Variants of an antibody Fv against the Enorma heavy-metal-associated domain-containing protein

Target, heavy-metal-associated domain-containing protein from Enorma: MRHIDAKRYPYALELQVSGMHCENCARRIEDALQSLDVIAKAELPSTVIVRSKHPVDKEACSKAVRKAGYEVIETQL

Starting Fv, numbered sequentially along each chain: VH: QVQLVQSGAEVKKPGASVKVSCKAFGYTFTKFTIHWVRQAPGQGLEWVGWIYPEDDVTRYAQKFQGRVTMTRDTSISTAYMELSRLRSDDTAVYYCARSSYTSGLILESWGQGTMVTVSS VL: DIQMTQSPSSVSASVGDRVTIACQASQYISYWVNWYQQRPGKAPQLLIYAASKLQSGVPSRFSGSGSGTDFTLTINSLQPEDFATYYCQQRYGTSLTFGGGTKLEIK

Modelled complex:
Amino acid sequence: MRHIDAKRYPYALELQVSGMHCENCARRIEDALQSLDVIAKAELPSTVIVRSKHPVDKEACSKAVRKAGYEVIETQL
Amino acid sequence: QVQLVQSGAEVKKPGASVKVSCKAFGYTFTKFTIHWVRQAPGQGLEWVGWIYPEDDVTRYAQKFQGRVTMTRDTSISTAYMELSRLRSDDTAVYYCARSSYTSGLILESWGQGTMVTVSS
Amino acid sequence: DIQMTQSPSSVSASVGDRVTIACQASQYISYWVNWYQQRPGKAPQLLIYAASKLQSGVPSRFSGSGSGTDFTLTINSLQPEDFATYYCQQRYGTSLTFGGGTKLEIK
């Protein structure tokens, strides 16, 4: 899905991720976030949009991305 | 325009339970997270938990797991916090607060507070 | 749980002074910090979110800065209505924690 329905998933987090240089990297980051209560879309070269129906656990999201081998440079709402 | 109006002060004995209400006005109740925060006399703020009213999903601070229940009645735009097995150090003002639309964790609008006193 | 340590616990200052209040997190939390003002007998009010963004209606004499673990709230020209207690709050996870508060007294 190229966009995530903001009406269904009002809570949002944007991650800036270093080292996401290819579609396989993007998919790996999305997979790392799958076990959390979020829907994630990674967009090359550095942006991950995370949405949820509930408040987003930024700590868990950042930990998951780092555990997958990527640095989280900046997050915004 | 946004307003949260809480129920009145309560005096309880140790071992009892208390249920505080928070009625919401001026916005779509189900689309914003409601937090509960307490403050003992002369002390700082302590987060108790949150509820998302649309689907009744909750998160509680570890300290209150097993003693707190947060509920809501969407037909009257009202959130509730029930604290059981009360003890004297539960004496505090209990606030409800509504989150911002996009975060769920920025406490934008606060109720007036409800004093709960627990004494023998 | 992420601990938030505020300092000082209290401060006295004169109208017109510049006051800085510090908040330190027990771990890296990026910039996910809010600041609240609580006047005596009142509910808290949001001042700043995302470490440095002013809430609508907050006077520009308030500013916030920091990232990582160290954060500050600054009041650049203290006014009588700024007599209050100030709290930082982290929102990195979904379990929130507040700092212990800083009571600002006007001389």

All structures and effects on binding were computed estimates, presumably reasonable but never measured.

The first design, combining heavy-chain K31→Y and light-chain W32→A, had impaired predicted binding relative to the starting baseline. Light-chain W32 had rested against target L13, K58, T75, Q76 and L77 and hydrogen-bonded to T75, whereas heavy-chain K31 only grazed target K7 and Y11. The variant could not be placed reliably, but alanine probably left much of the indole's footprint uncovered.

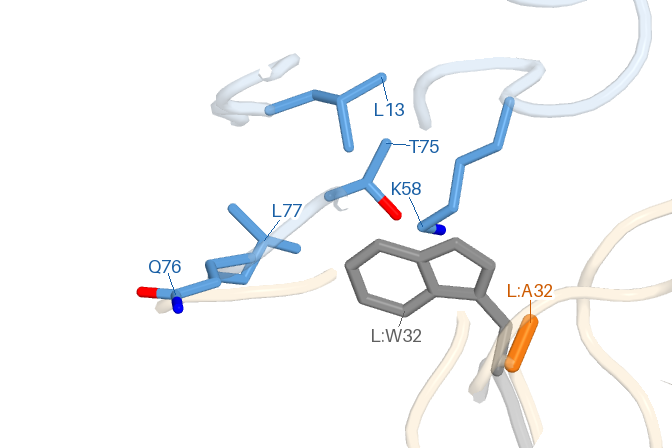
Light-chain W32→A overlaid on the baseline pose, with the old side chain gray, the new one orange and target L13, K58, T75, Q76 and L77 blue. These views use one predicted model apiece and draw its polar contacts as dashes; the discussion ignores those that don't recur across predictions.

For heavy-chain W50→I and S100→W with light-chain W32→D, the predicted result was a large loss relative to the baseline. Heavy-chain W50 had contacted target P55, and S100 lay at the edge of target Y11. No dependable binding mode emerged. Removing two packing tryptophans or crowding a small site could each have contributed.

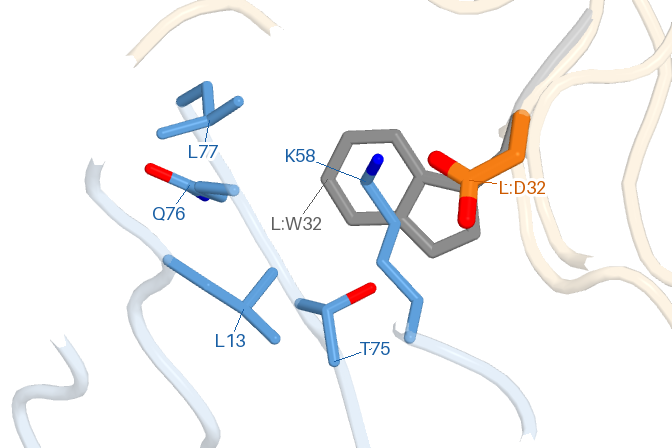
Light-chain W32→D overlaid on the baseline pose beside target L13, K58, T75, Q76 and L77.

Heavy-chain S100→D and T102→F were examined with light-chain Y31→H, and predicted binding was diminished. Heavy-chain T102 had shared a backbone hydrogen bond with target A12, next to where S100 brushed target Y11. Light-chain Y31 had packed against target T75 and Q76 and bonded to their backbone. The new contacts were uncertain, although added charge and bulk may have disturbed the third heavy-chain loop.

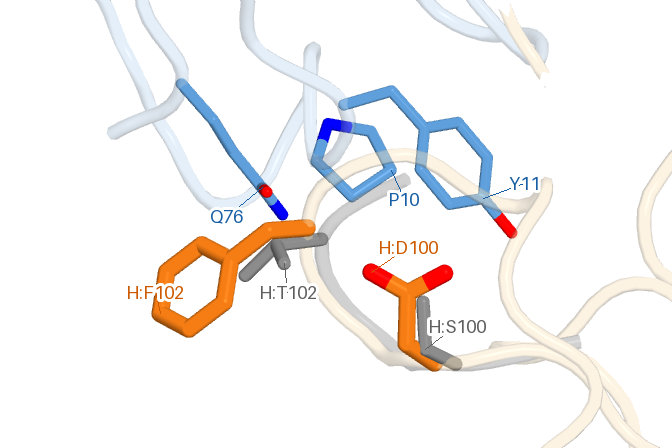
Heavy-chain T102→F and S100→D with target P10, Y11 and Q76.

When heavy-chain T33→S and E108→T and light-chain W32→S were introduced, the modelled complex was far weaker. Heavy-chain T33 had hydrogen-bonded to target Y11 and touched P55, while heavy-chain E108 had no consistent partner. Both serines offered less nonpolar surface than the residues they replaced, a plausible cost that the unresolved geometry could not confirm.

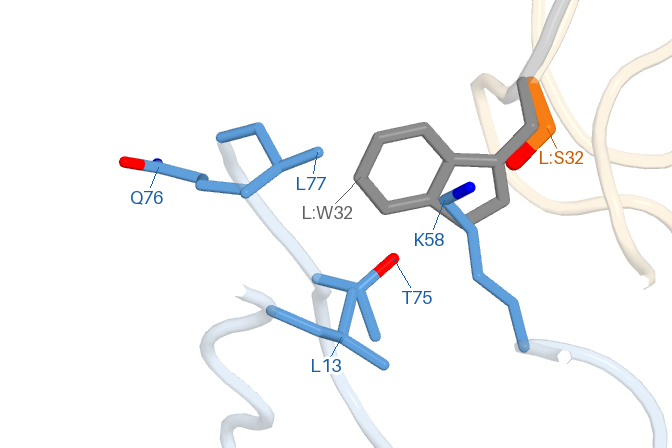
Light-chain W32→S overlaid on the baseline pose beside target L13, K58, T75, Q76 and L77.

In predicted binding, the design with heavy-chain F32→L and L105→I was severely impaired. F32 had only skimmed target Y11, and L105 had leaned on target P55. No reliable arrangement was found, and these modest contacts did not explain so large a loss. Leucine's shape, or support of the loop by phenylalanine, may have mattered.

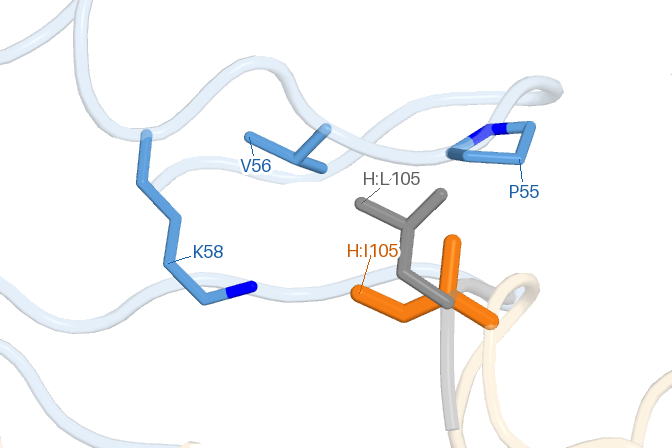
Heavy-chain L105→I with target P55, V56 and K58.

Pairing heavy-chain Y52→M with light-chain W32→A gave a large computed loss against the baseline. The design lost both the ring covering target Y11 and H54 and the broad tryptophan contact, and its orientation was uncertain. It fared worse than the earlier W32→A design, suggesting that the accompanying heavy-chain replacement also counted.

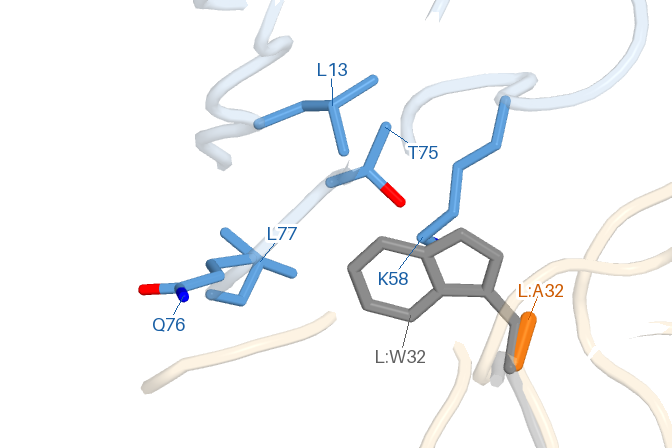
Light-chain W32→A superimposed on the baseline pose with target L13, K58, T75, Q76 and L77.

Heavy-chain K31→V and G104→N were examined next, and expected binding was greatly diminished. Both original residues were marginal contacts, K31 near target K7 and Y11, and G104 near target Y11 and P55. The variant had no well-defined placement. Glycine may have permitted a close approach that a larger residue could not match.

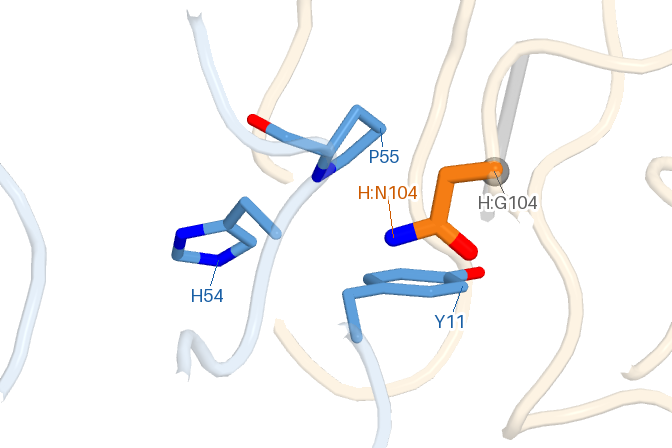
Heavy-chain G104→N overlaid on the baseline pose beside target Y11, H54 and P55.

With heavy-chain Y52→S and light-chain Y92→F, the predicted complex was much weaker. Light-chain Y92 had engaged target K58 and E59 through packing and backbone hydrogen bonds, which phenylalanine could in principle retain. Serine could hardly reproduce the packing of heavy-chain Y52 against target Y11 and H54. Without a trustworthy structure or single replacements, the two effects remained inseparable.

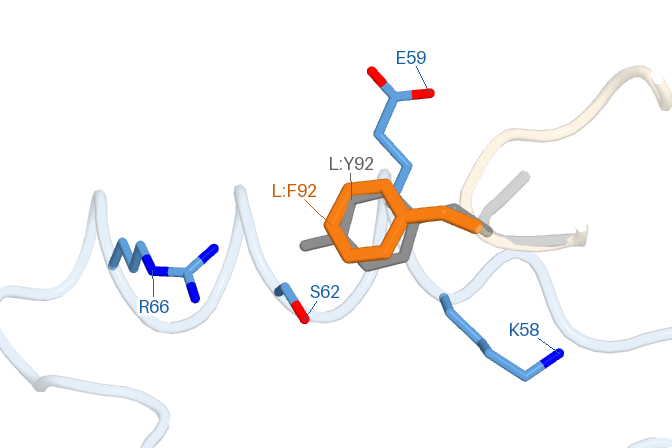
Light-chain Y92→F overlaid on the baseline pose beside target K58, E59, S62 and R66.

Predicted binding of the design with light-chain Y31→K and R91→I was greatly improved, and it became the baseline. R91 had held a positive charge close to target K58. Isoleucine kept the backbone hydrogen bond to that lysine and presumably relieved the repulsion. Light-chain K31 made no steady contact, giving up the tyrosine's hold on target T75 and Q76.

Elsewhere, light-chain Y28 and S30 gained hydrogen bonds to target E74, and heavy-chain W50 reached target H54. The backbone bond from heavy-chain T33 to target Y11 was lost, as were the contacts of heavy-chain Y101 with target P10 and light-chain Q27 with target E59. Charge relief was the simplest reading, but neither replacement was tested alone.

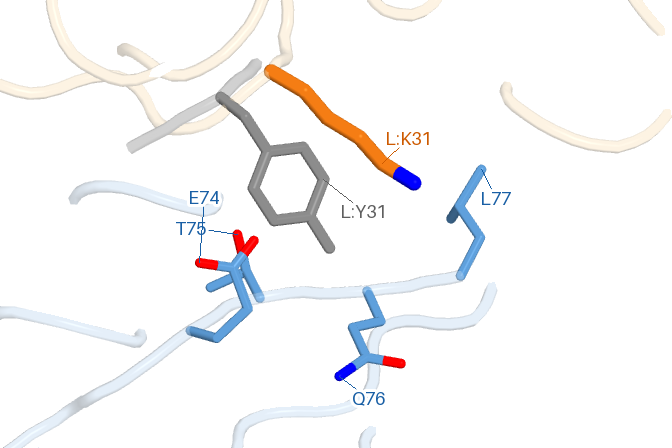
Light-chain Y31→K with target E74, T75, Q76 and L77.

For heavy-chain T33→L and D55→L with light-chain T94→K, the predicted result was a large loss relative to the new baseline. All three original residues had formed hydrogen bonds: T33 to target Y11, D55 to target H54, and T94 to target D57 and, through the backbone, E59. Leucine side chains cannot make such bonds and may also have fitted poorly, though no clear binding mode was obtained.

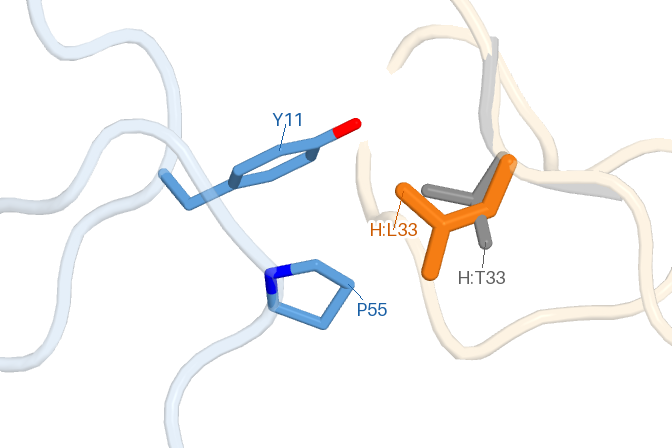
Heavy-chain T33→L overlaid on the baseline pose beside target Y11 and P55.

Heavy-chain T33→P and Y52→V were examined with light-chain T94→A. Predicted binding was enhanced, and all three were carried into the baseline. Heavy-chain P33 exchanged the hydrogen bond to target Y11 for packing, while still contacting target P55. Heavy-chain V52 stayed against target H54 but no longer packed against Y11. Light-chain A94 gave up its bonds to target D57 and E59 and merely brushed them.

Light-chain Q27 regained its bond to target E59, while light-chain Y28 and S30 lost theirs to target E74. Proline often packs well against aromatic rings, so a compact nonpolar fit may have outweighed the lost hydrogen bonds, although the gain could be assigned only to the combination.

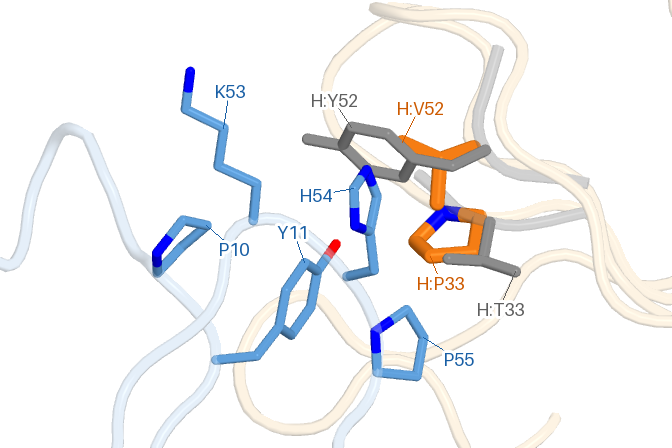
Heavy-chain Y52→V and T33→P with target P10, Y11, K53, H54 and P55.

When heavy-chain S103→I and light-chain W32→F were introduced, the computed complex was far weaker. S103 had lightly touched target Y11, P55 and L77, and W32 had spanned target K58, T75, Q76 and L77. Phenylalanine is smaller and lacks the indole nitrogen that can bond to target T75, while isoleucine may have crowded its site. The new geometry was too uncertain to distinguish these possibilities.

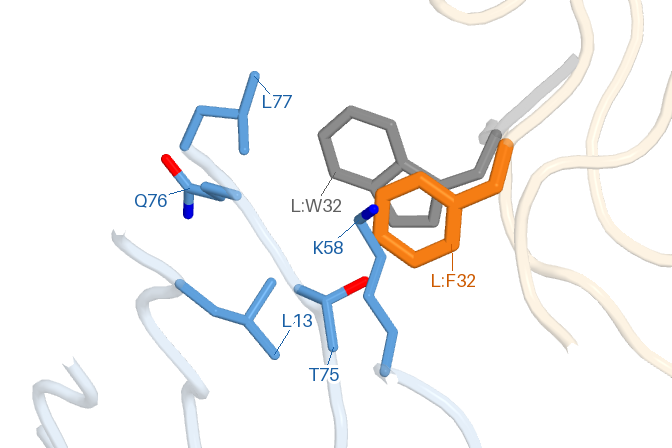
Light-chain W32→F overlaid on the baseline pose beside target L13, K58, T75, Q76 and L77.

The design with heavy-chain G104→A and light-chain G93→N was impaired in predicted binding. Where the glycines had made only glancing contact, A104 packed against target Y11 and P55 and N93 hydrogen-bonded to target E59. Light-chain A94 also gained packing and a backbone bond with target D57. However, the bonds from light-chain S30 to target T75 and light-chain Y92 to target S62 disappeared. The added contacts may have come at the price of strained or shifted loops.

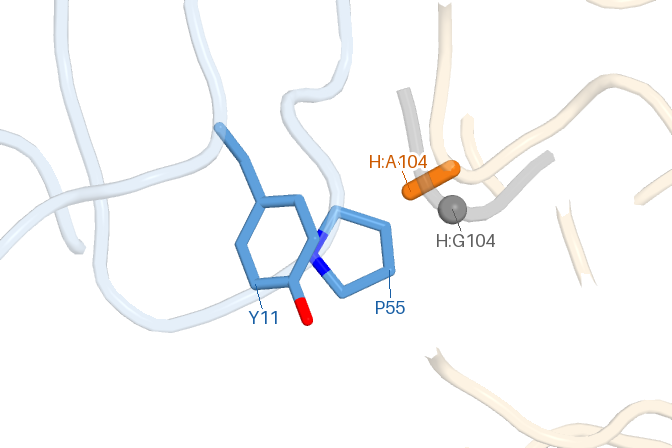
Heavy-chain G104→A with target Y11 and P55.

Heavy-chain V52→Y and L105→S produced a large predicted loss relative to the baseline. V52 had contacted target H54 and L105 target P55, and neither successor could be positioned with confidence. Serine probably removed useful hydrophobic cover. Tyrosine had been accommodated in earlier baselines, but might have fitted differently alongside heavy-chain P33.

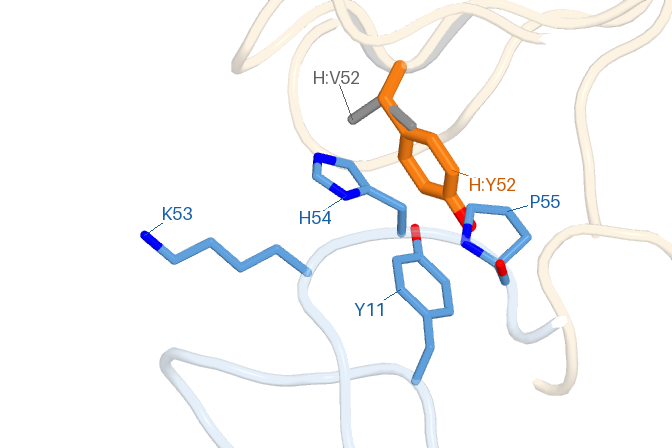
Heavy-chain V52→Y overlaid on the baseline pose beside target Y11, K53, H54 and P55.

Heavy-chain T102→M and S103→W were examined with light-chain S30→Q, and modelled binding was sharply diminished. T102 had skirted target P10, Y11 and A12, S103 had bordered target Y11, P55 and L77, and S30 had hydrogen-bonded to target T75. All three replacements were larger, so crowding was plausible, although the complex remained poorly defined.

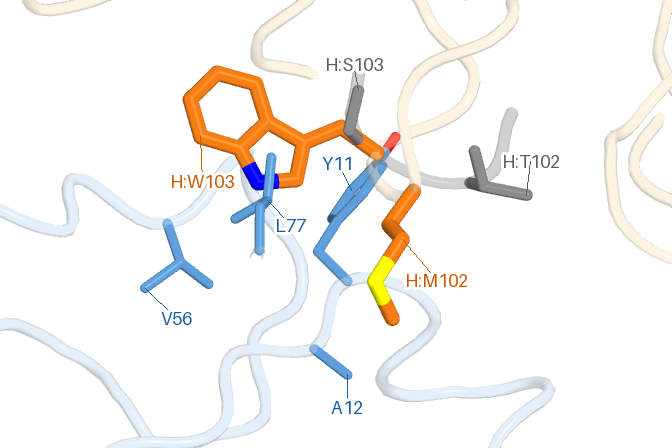
Heavy-chain S103→W and T102→M with target Y11, A12, V56 and L77.

The best design carried heavy-chain T33→P and Y52→V and light-chain Y31→K, R91→I and T94→A. It was predicted to bind far better than the starting Fv, through a confidently modelled interface.

Final Fv: VH: QVQLVQSGAEVKKPGASVKVSCKAFGYTFTKFPIHWVRQAPGQGLEWVGWIVPEDDVTRYAQKFQGRVTMTRDTSISTAYMELSRLRSDDTAVYYCARSSYTSGLILESWGQGTMVTVSS VL: DIQMTQSPSSVSASVGDRVTIACQASQYISKWVNWYQQRPGKAPQLLIYAASKLQSGVPSRFSGSGSGTDFTLTINSLQPEDFATYYCQQIYGASLTFGGGTKLEIK

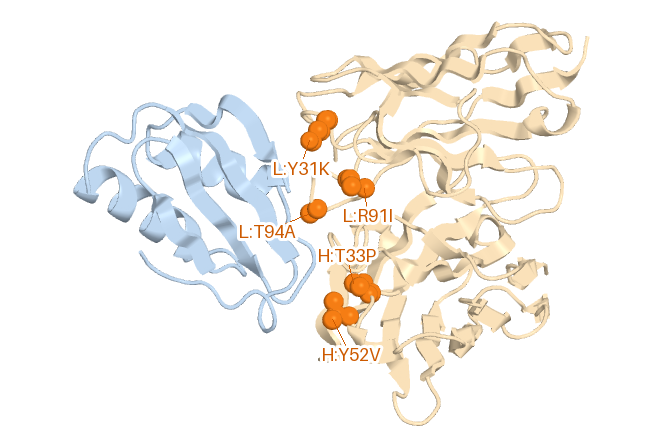
The whole final complex, with the target pale blue, the Fv pale orange and side chains differing from the start as orange spheres.

Overall, the predictions favored largely nonpolar heavy-chain packing around target Y11, H54 and P55. Heavy-chain P33 met Y11 and P55, heavy-chain W50 and L105 covered P55, and heavy-chain V52 and V57 lay against H54, with heavy-chain D55 adding a hydrogen bond. In the light chain, they favored tryptophan at position 32 across target K58 and T75 to L77, an uncharged residue at 91 beside target K58, and tyrosine at 92 against target K58, E59 and S62. Polar light-chain Q27 and S30 supplied bonds to target E59 and T75, respectively.

The predictions disfavored designs that replaced light-chain W32 or heavy-chain L105, or enlarged the small heavy-chain residues at 100 and 102 to 104, and they suggested keeping positive charge away from target K58. Because every design combined replacements, each of these positional preferences remained an inference.